A leucine on a loop of the target sits where a helix, a strand and a loop of the starting binder converge. The target is a bacterial protein containing a glycoside hydrolase family 19 catalytic domain, and all substitutions are made in a 64-residue minibinder. Structures and binding changes alike come from a computational model's assessment of each variant, not from measurement.

Target sequence: MAFPPPSTFHHLDDTMITAEKLLKFAPNIKDAAAHAAALEAARKESTVDNVRRLCAFLGQISVETGGLTLMEENMNYRNPERLDALFSKVKGIEDAKALIAKGPQAIANRVYGGRADLGNGDEASGDGWKYRGSGYKQLTGRYNYREMGKLIGLDLENNPDWVRVNPTAAKVAFAFWDAKKCSPLADAGDIEAVTERVNGPAKLALAERRAATDRALDIWST

Starting binder: MSEIEKVVKAYLEGDRKKARDLYAEYIEANGVSKTTDVEVEYEGHLYAIFYKEHAQEVGAFRID

The first variant is Glu53→Ile, in a binder loop. The glutamate hydrogen-bonds to target Asn199 and rests on Leu204, but lies near the target's similarly charged Glu64. The predicted effect on binding is favorable, and the variant becomes the running best. Ile53 contacts target Ala205, while binder Arg20 reaches target Ala202 and binder Glu28 pairs with target Arg210. Relief of charge repulsion probably outweighs the lost hydrogen bond.

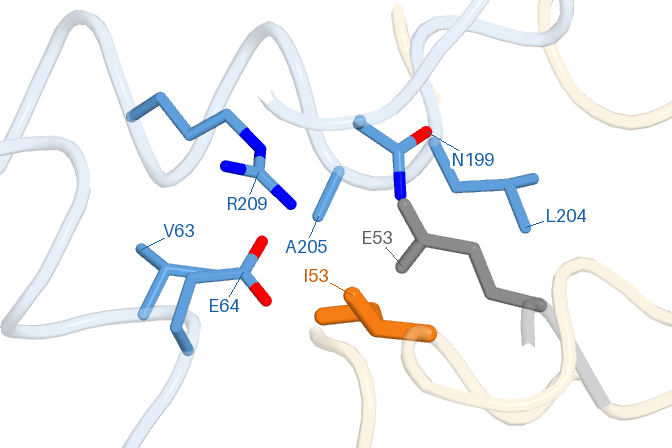
Glu53→Ile near target Glu64, Asn199, Leu204 and Ala205, with the old side chain gray, the new one orange and target residues blue. Here and below, any dashes link polar atoms that lie close in one sampled model; some don't hold up in repeat predictions, and the text doesn't count them.

Glu28→Val and Asp37→Glu come together. Glu28, in helix 2, lies against target Leu206 and Ala207, bonds to the Ala207 backbone and pairs with Arg210; the binder's loop residue Asp37 pairs with target Arg82. This binder is predicted to fall far short of the running best. Glu37 keeps its salt bridge, but Val28 retains only target Leu206. The lost polar contacts are a plausible cause, though the two substitutions are not separated.

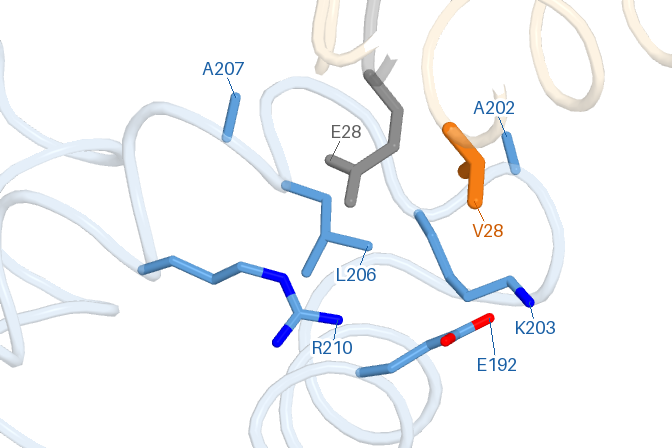
Glu28→Val, with target Leu206, Ala207 and Arg210.

Phe61→Met replaces a strand 3 ring that lies across target Glu81, Arg82 and Ala85. The swap is expected to leave binding about the same, and it is not kept. Methionine still reaches target Glu81 and Arg82, so a flexible nonpolar chain seems to cover enough of this helix.

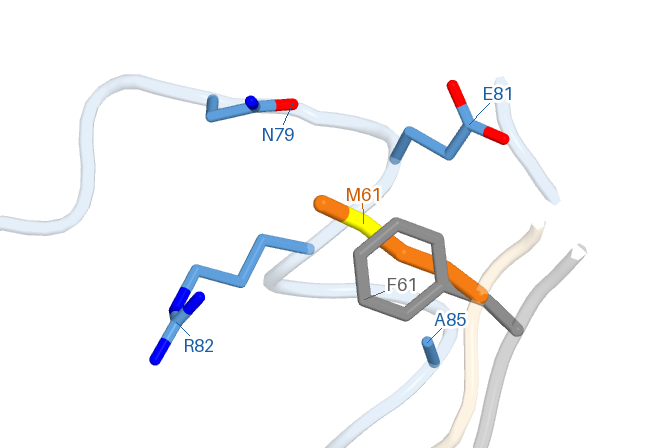
Phe61→Met beside target Glu81, Arg82 and Ala85.

The next variant combines Ala24→Trp and Gln56→Leu. Ala24, in helix 2, grazes target Ala202 and Leu204, and Gln56, in binder strand 3, hydrogen-bonds to the backbone of target Asn199. The binder bearing both greatly underperforms the running best in the model. Trp24 rests on target Ala202, while Leu56 loses the hydrogen bond and only brushes target Arg115. Added bulk, the missing bond or both could be responsible.

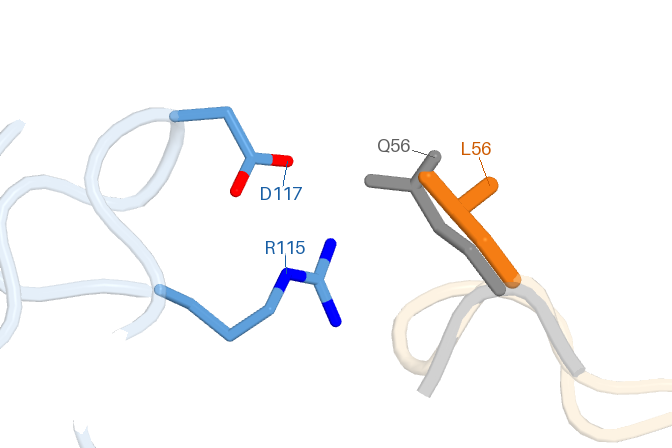
Gln56→Leu near target Arg115 and Asp117, with the old binder laid onto the new pose.

Gly31→Lys alters a loop residue that scarcely reaches target Ala207. Its computed effect is neutral, and glycine stays. The lysine makes the same marginal contact, suggesting that this position contributes little to the interface.

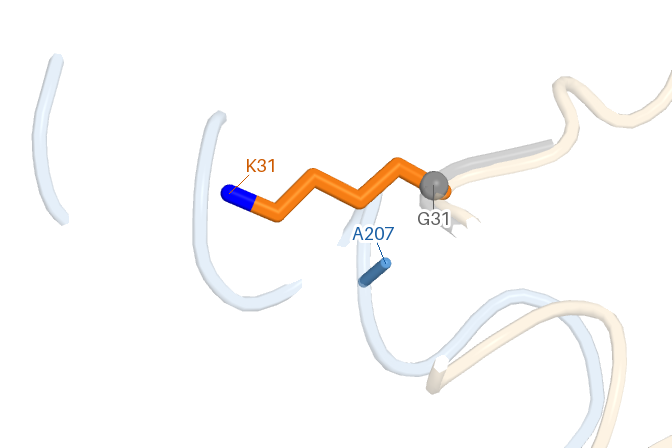
Gly31→Lys next to target Ala207.

Ala60→Ser adds a hydroxyl to a strand 3 residue in faint contact with target Ala85. The variant is predicted to bind far less well than the running best. Serine remains just as peripheral, and although binder Ile53 loses target Ala205, the contacts do not explain so large a drop.

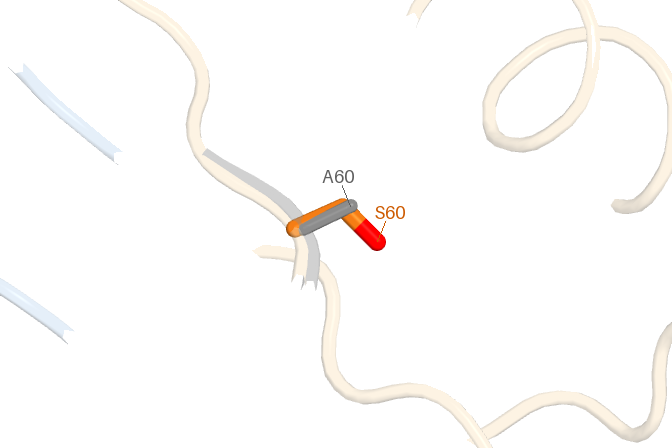
Ala60→Ser, with no target residue close enough to be drawn.

His54→Asp changes a loop residue that fits against target Glu73 and Gln138, hydrogen-bonding to Gln138 and the Glu64 backbone. Swapping in aspartate is expected to give a much weaker binder. The model cannot place this variant reliably, so its contacts are unknown. A negative charge is probably unwelcome near the target's glutamates.

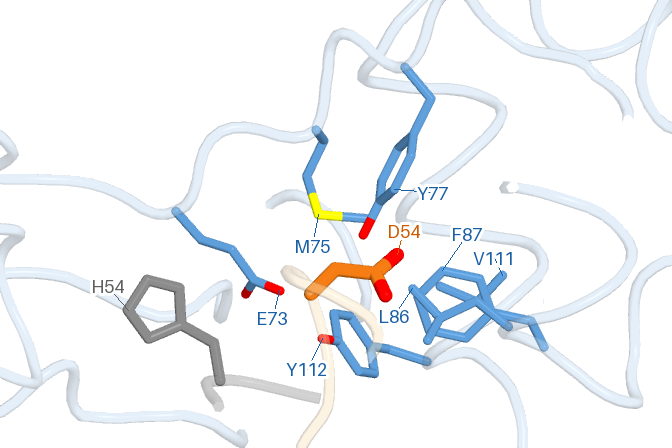
His54→Asp laid onto the earlier design's pose, near target Glu73, Tyr77, Phe87 and Tyr112.

Lys52→Asp is paired with Gln56→Ser. Lys52, in strand 2, forms a salt bridge with target Glu73, bonds to Tyr77 and the Asn74 backbone, and leans on Leu86; binder Gln56 holds the backbone of target Asn199. The binder bearing the pair underperforms the running best in the prediction. Asp52 keeps target Tyr77 and Leu86 but loses the salt bridge, and Ser56 appears too short for the backbone bond. Either loss may matter.

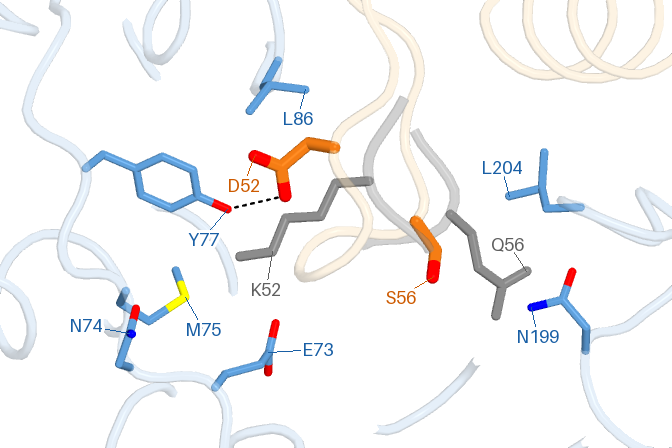
Lys52→Asp and Gln56→Ser, with target Glu73, Tyr77, Leu86 and Asn199.

Glu28→Gly removes the side chain that meets target Leu206, Ala207 and Arg210. The predicted effect is strongly detrimental. Glycine makes no lasting target contact and may also loosen helix 2. Together with the valine variant, this suggests that the glutamate anchors this edge of the interface.

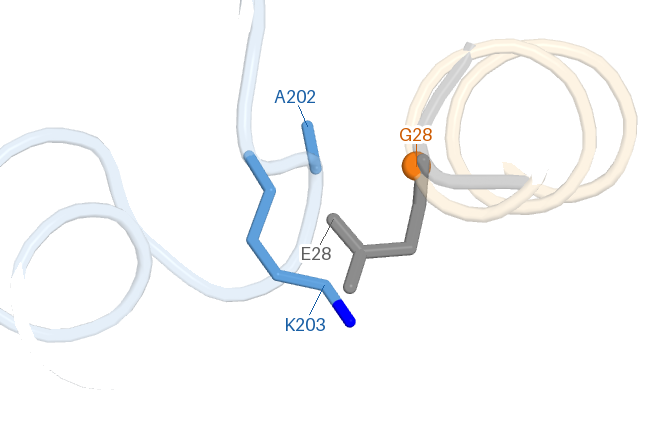
Glu28→Gly near target Ala202 and Lys203, with the old binder laid onto the new pose.

Ala24→Met, on its own, enlarges the residue that skims target Ala202 and Leu204. This binder is computed to trail the running best by a wide margin. No dependable pose emerges, but as with tryptophan, there may be too little room between helix 2 and the target loop.

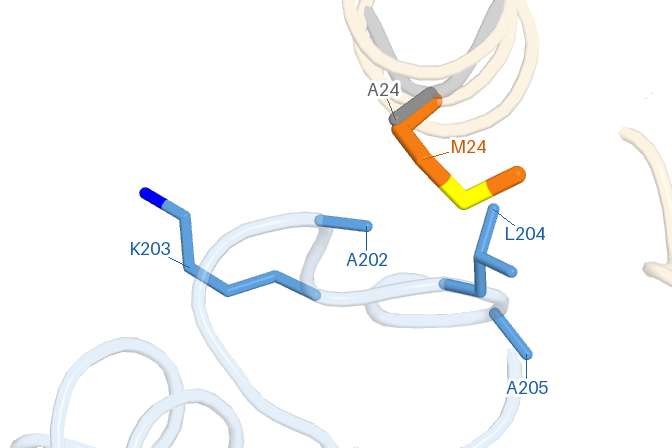
Ala24→Met laid onto the earlier design's pose, beside target Ala202, Lys203, Leu204 and Ala205.

Gln56→Gly takes away the side chain bonded to the backbone of target Asn199. The swap is expected to weaken binding greatly. The binder's placement becomes uncertain; losing that bond and making the strand more flexible are both plausible reasons.

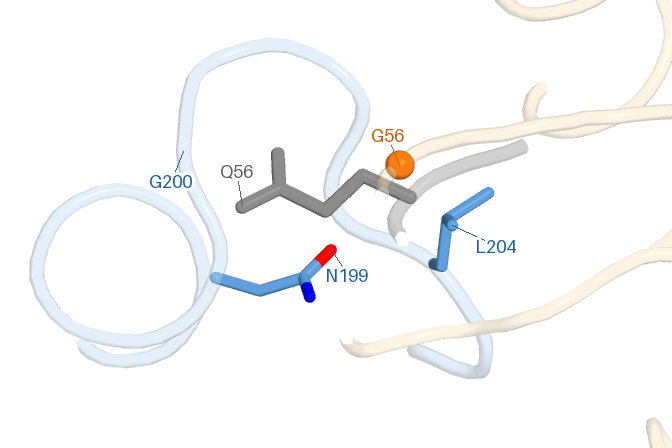
Gln56→Gly, with target Asn199, Gly200 and Leu204.

Tyr51→Leu and Phe61→Tyr are made together. Tyr51, in strand 2, touches target Leu204 and Ala205 and hydrogen-bonds to Glu208, while binder Phe61 covers target Glu81, Arg82 and Ala85. The binder bearing both is predicted to outperform the running best, and both are carried forward. Leu51 keeps only target Leu204, and Tyr61 keeps the old ring's partners. Binder Arg20 gains target Leu204, and binder Lys34 gains packing against target Val63 and Ala205. The fit around the target loop may improve, but neither substitution can be credited alone.

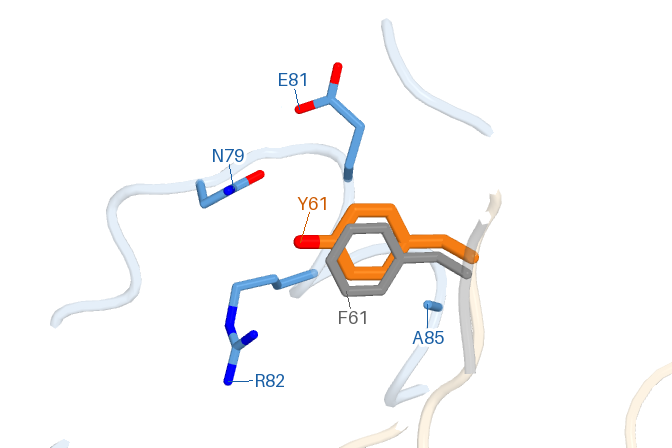
Phe61→Tyr beside target Asn79, Glu81, Arg82 and Ala85.

Ala24→Phe comes with Ile53→Asn. The alanine still just reaches target Ala202 and Leu204, and the isoleucine now rests on that same leucine. The modelled effect on binding is severely detrimental. Without a trustworthy pose, crowding at position 24 and lost nonpolar contact at position 53 both remain possible explanations.

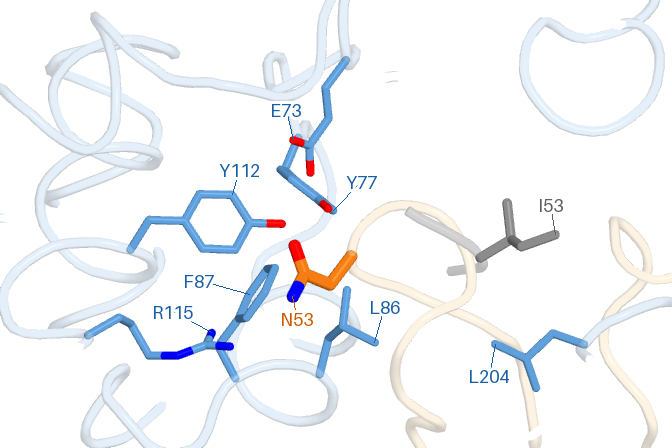
Ile53→Asn laid onto the earlier design's pose, with target Glu73, Phe87, Tyr112 and Leu204.

Lys52→Ile replaces a lysine that, in the present running best, contacts only target Leu86. The variant underperforms the running best in predicted binding. Isoleucine touches the same leucine, so the contacts offer no explanation. Since the aspartate variant also falls short, a positive charge near target Glu73 may be useful.

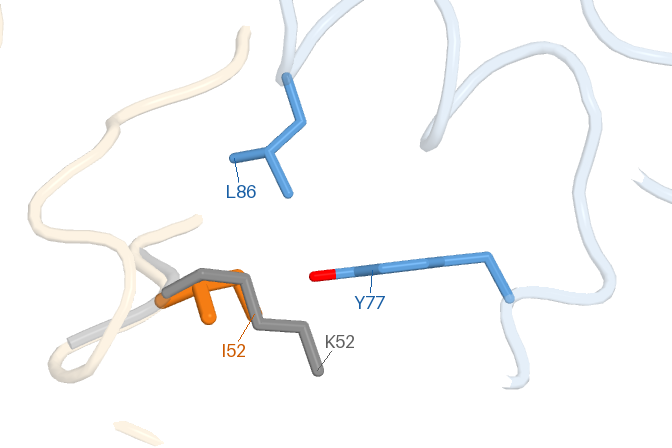
Lys52→Ile near target Tyr77 and Leu86.

Lys34→Tyr changes a loop residue that lies against target Val63, Ala205 and Glu208 and bonds to Glu208 through its own backbone. Swapping in tyrosine is expected to give a stronger binder, which becomes the running best. Tyr34 keeps all these contacts, and binder Arg16 gains one with target Ser88. A ring probably fills this partly nonpolar patch better than a flexible, charged chain.

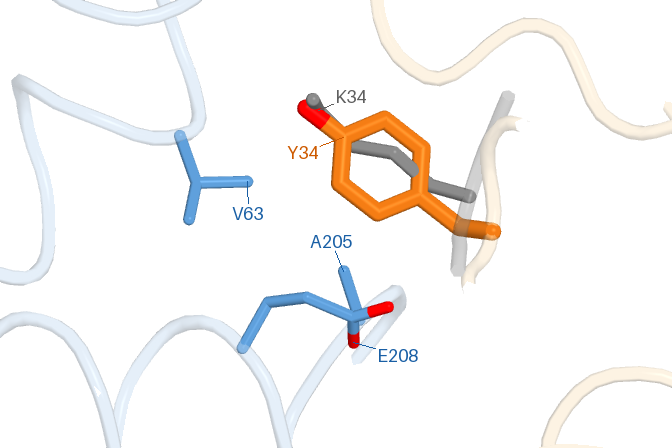
Lys34→Tyr against target Val63, Ala205 and Glu208.

Tyr34→Phe removes the hydroxyl from the ring lying on target Val63, Ala205 and Glu208. The binder bearing it is predicted to perform like the running best, and tyrosine is retained. The contacts are unchanged, which suggests that the ring matters more than its hydroxyl.

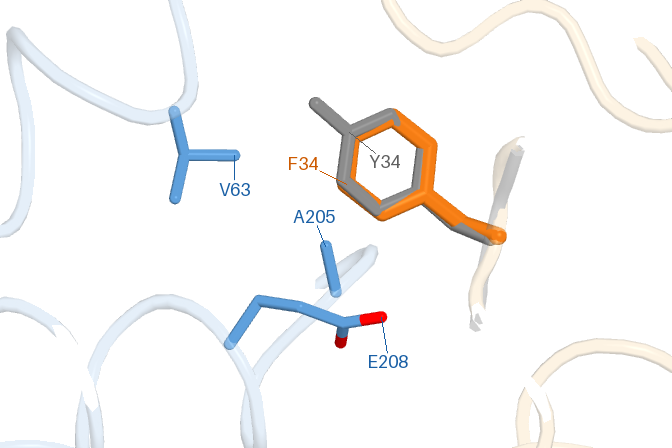
Tyr34→Phe against target Val63, Ala205 and Glu208.

The best design overall carries Lys34→Tyr, Tyr51→Leu, Glu53→Ile and Phe61→Tyr. It is predicted to bind far better than the start, with a confidently modelled interface.

Final binder: MSEIEKVVKAYLEGDRKKARDLYAEYIEANGVSYTTDVEVEYEGHLYAIFLKIHAQEVGAYRID

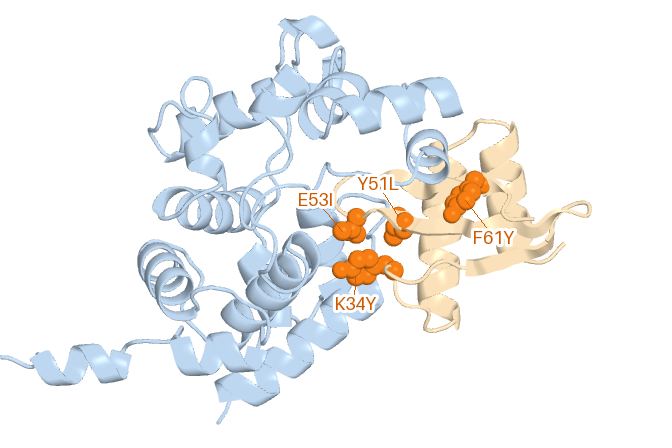
The whole final complex, with the target pale blue, the binder pale orange and the side chains that differ from the start as orange spheres.

The predictions favor nonpolar side chains around target Val63, Leu204 and Ala205: an aromatic ring at binder position 34, isoleucine at 53 and leucine at 51, the last tested only alongside Tyr61. Along the target helix from Glu81 to Leu86, binder Phe50 and a large side chain at 61 supply packing. Binder Tyr11 and Arg16 bond to that helix's backbone and binder Asp37 pairs with target Arg82, though none of these three is varied alone.

Elsewhere, the predictions favor keeping specific polar residues on the binder: Glu28 by target Ala207, His54 by target Glu64, Glu73 and Gln138, Gln56 at the backbone of target Asn199, and Lys52 over target Leu86. Alanine is preferred at binder positions 24 and 60, while 31 tolerates lysine. The changes to avoid are acidic side chains in binder positions 52 to 54, near the target's glutamates, added bulk at 24, and shorter or nonpolar replacements that give up the hydrogen bonds at 28 and 56.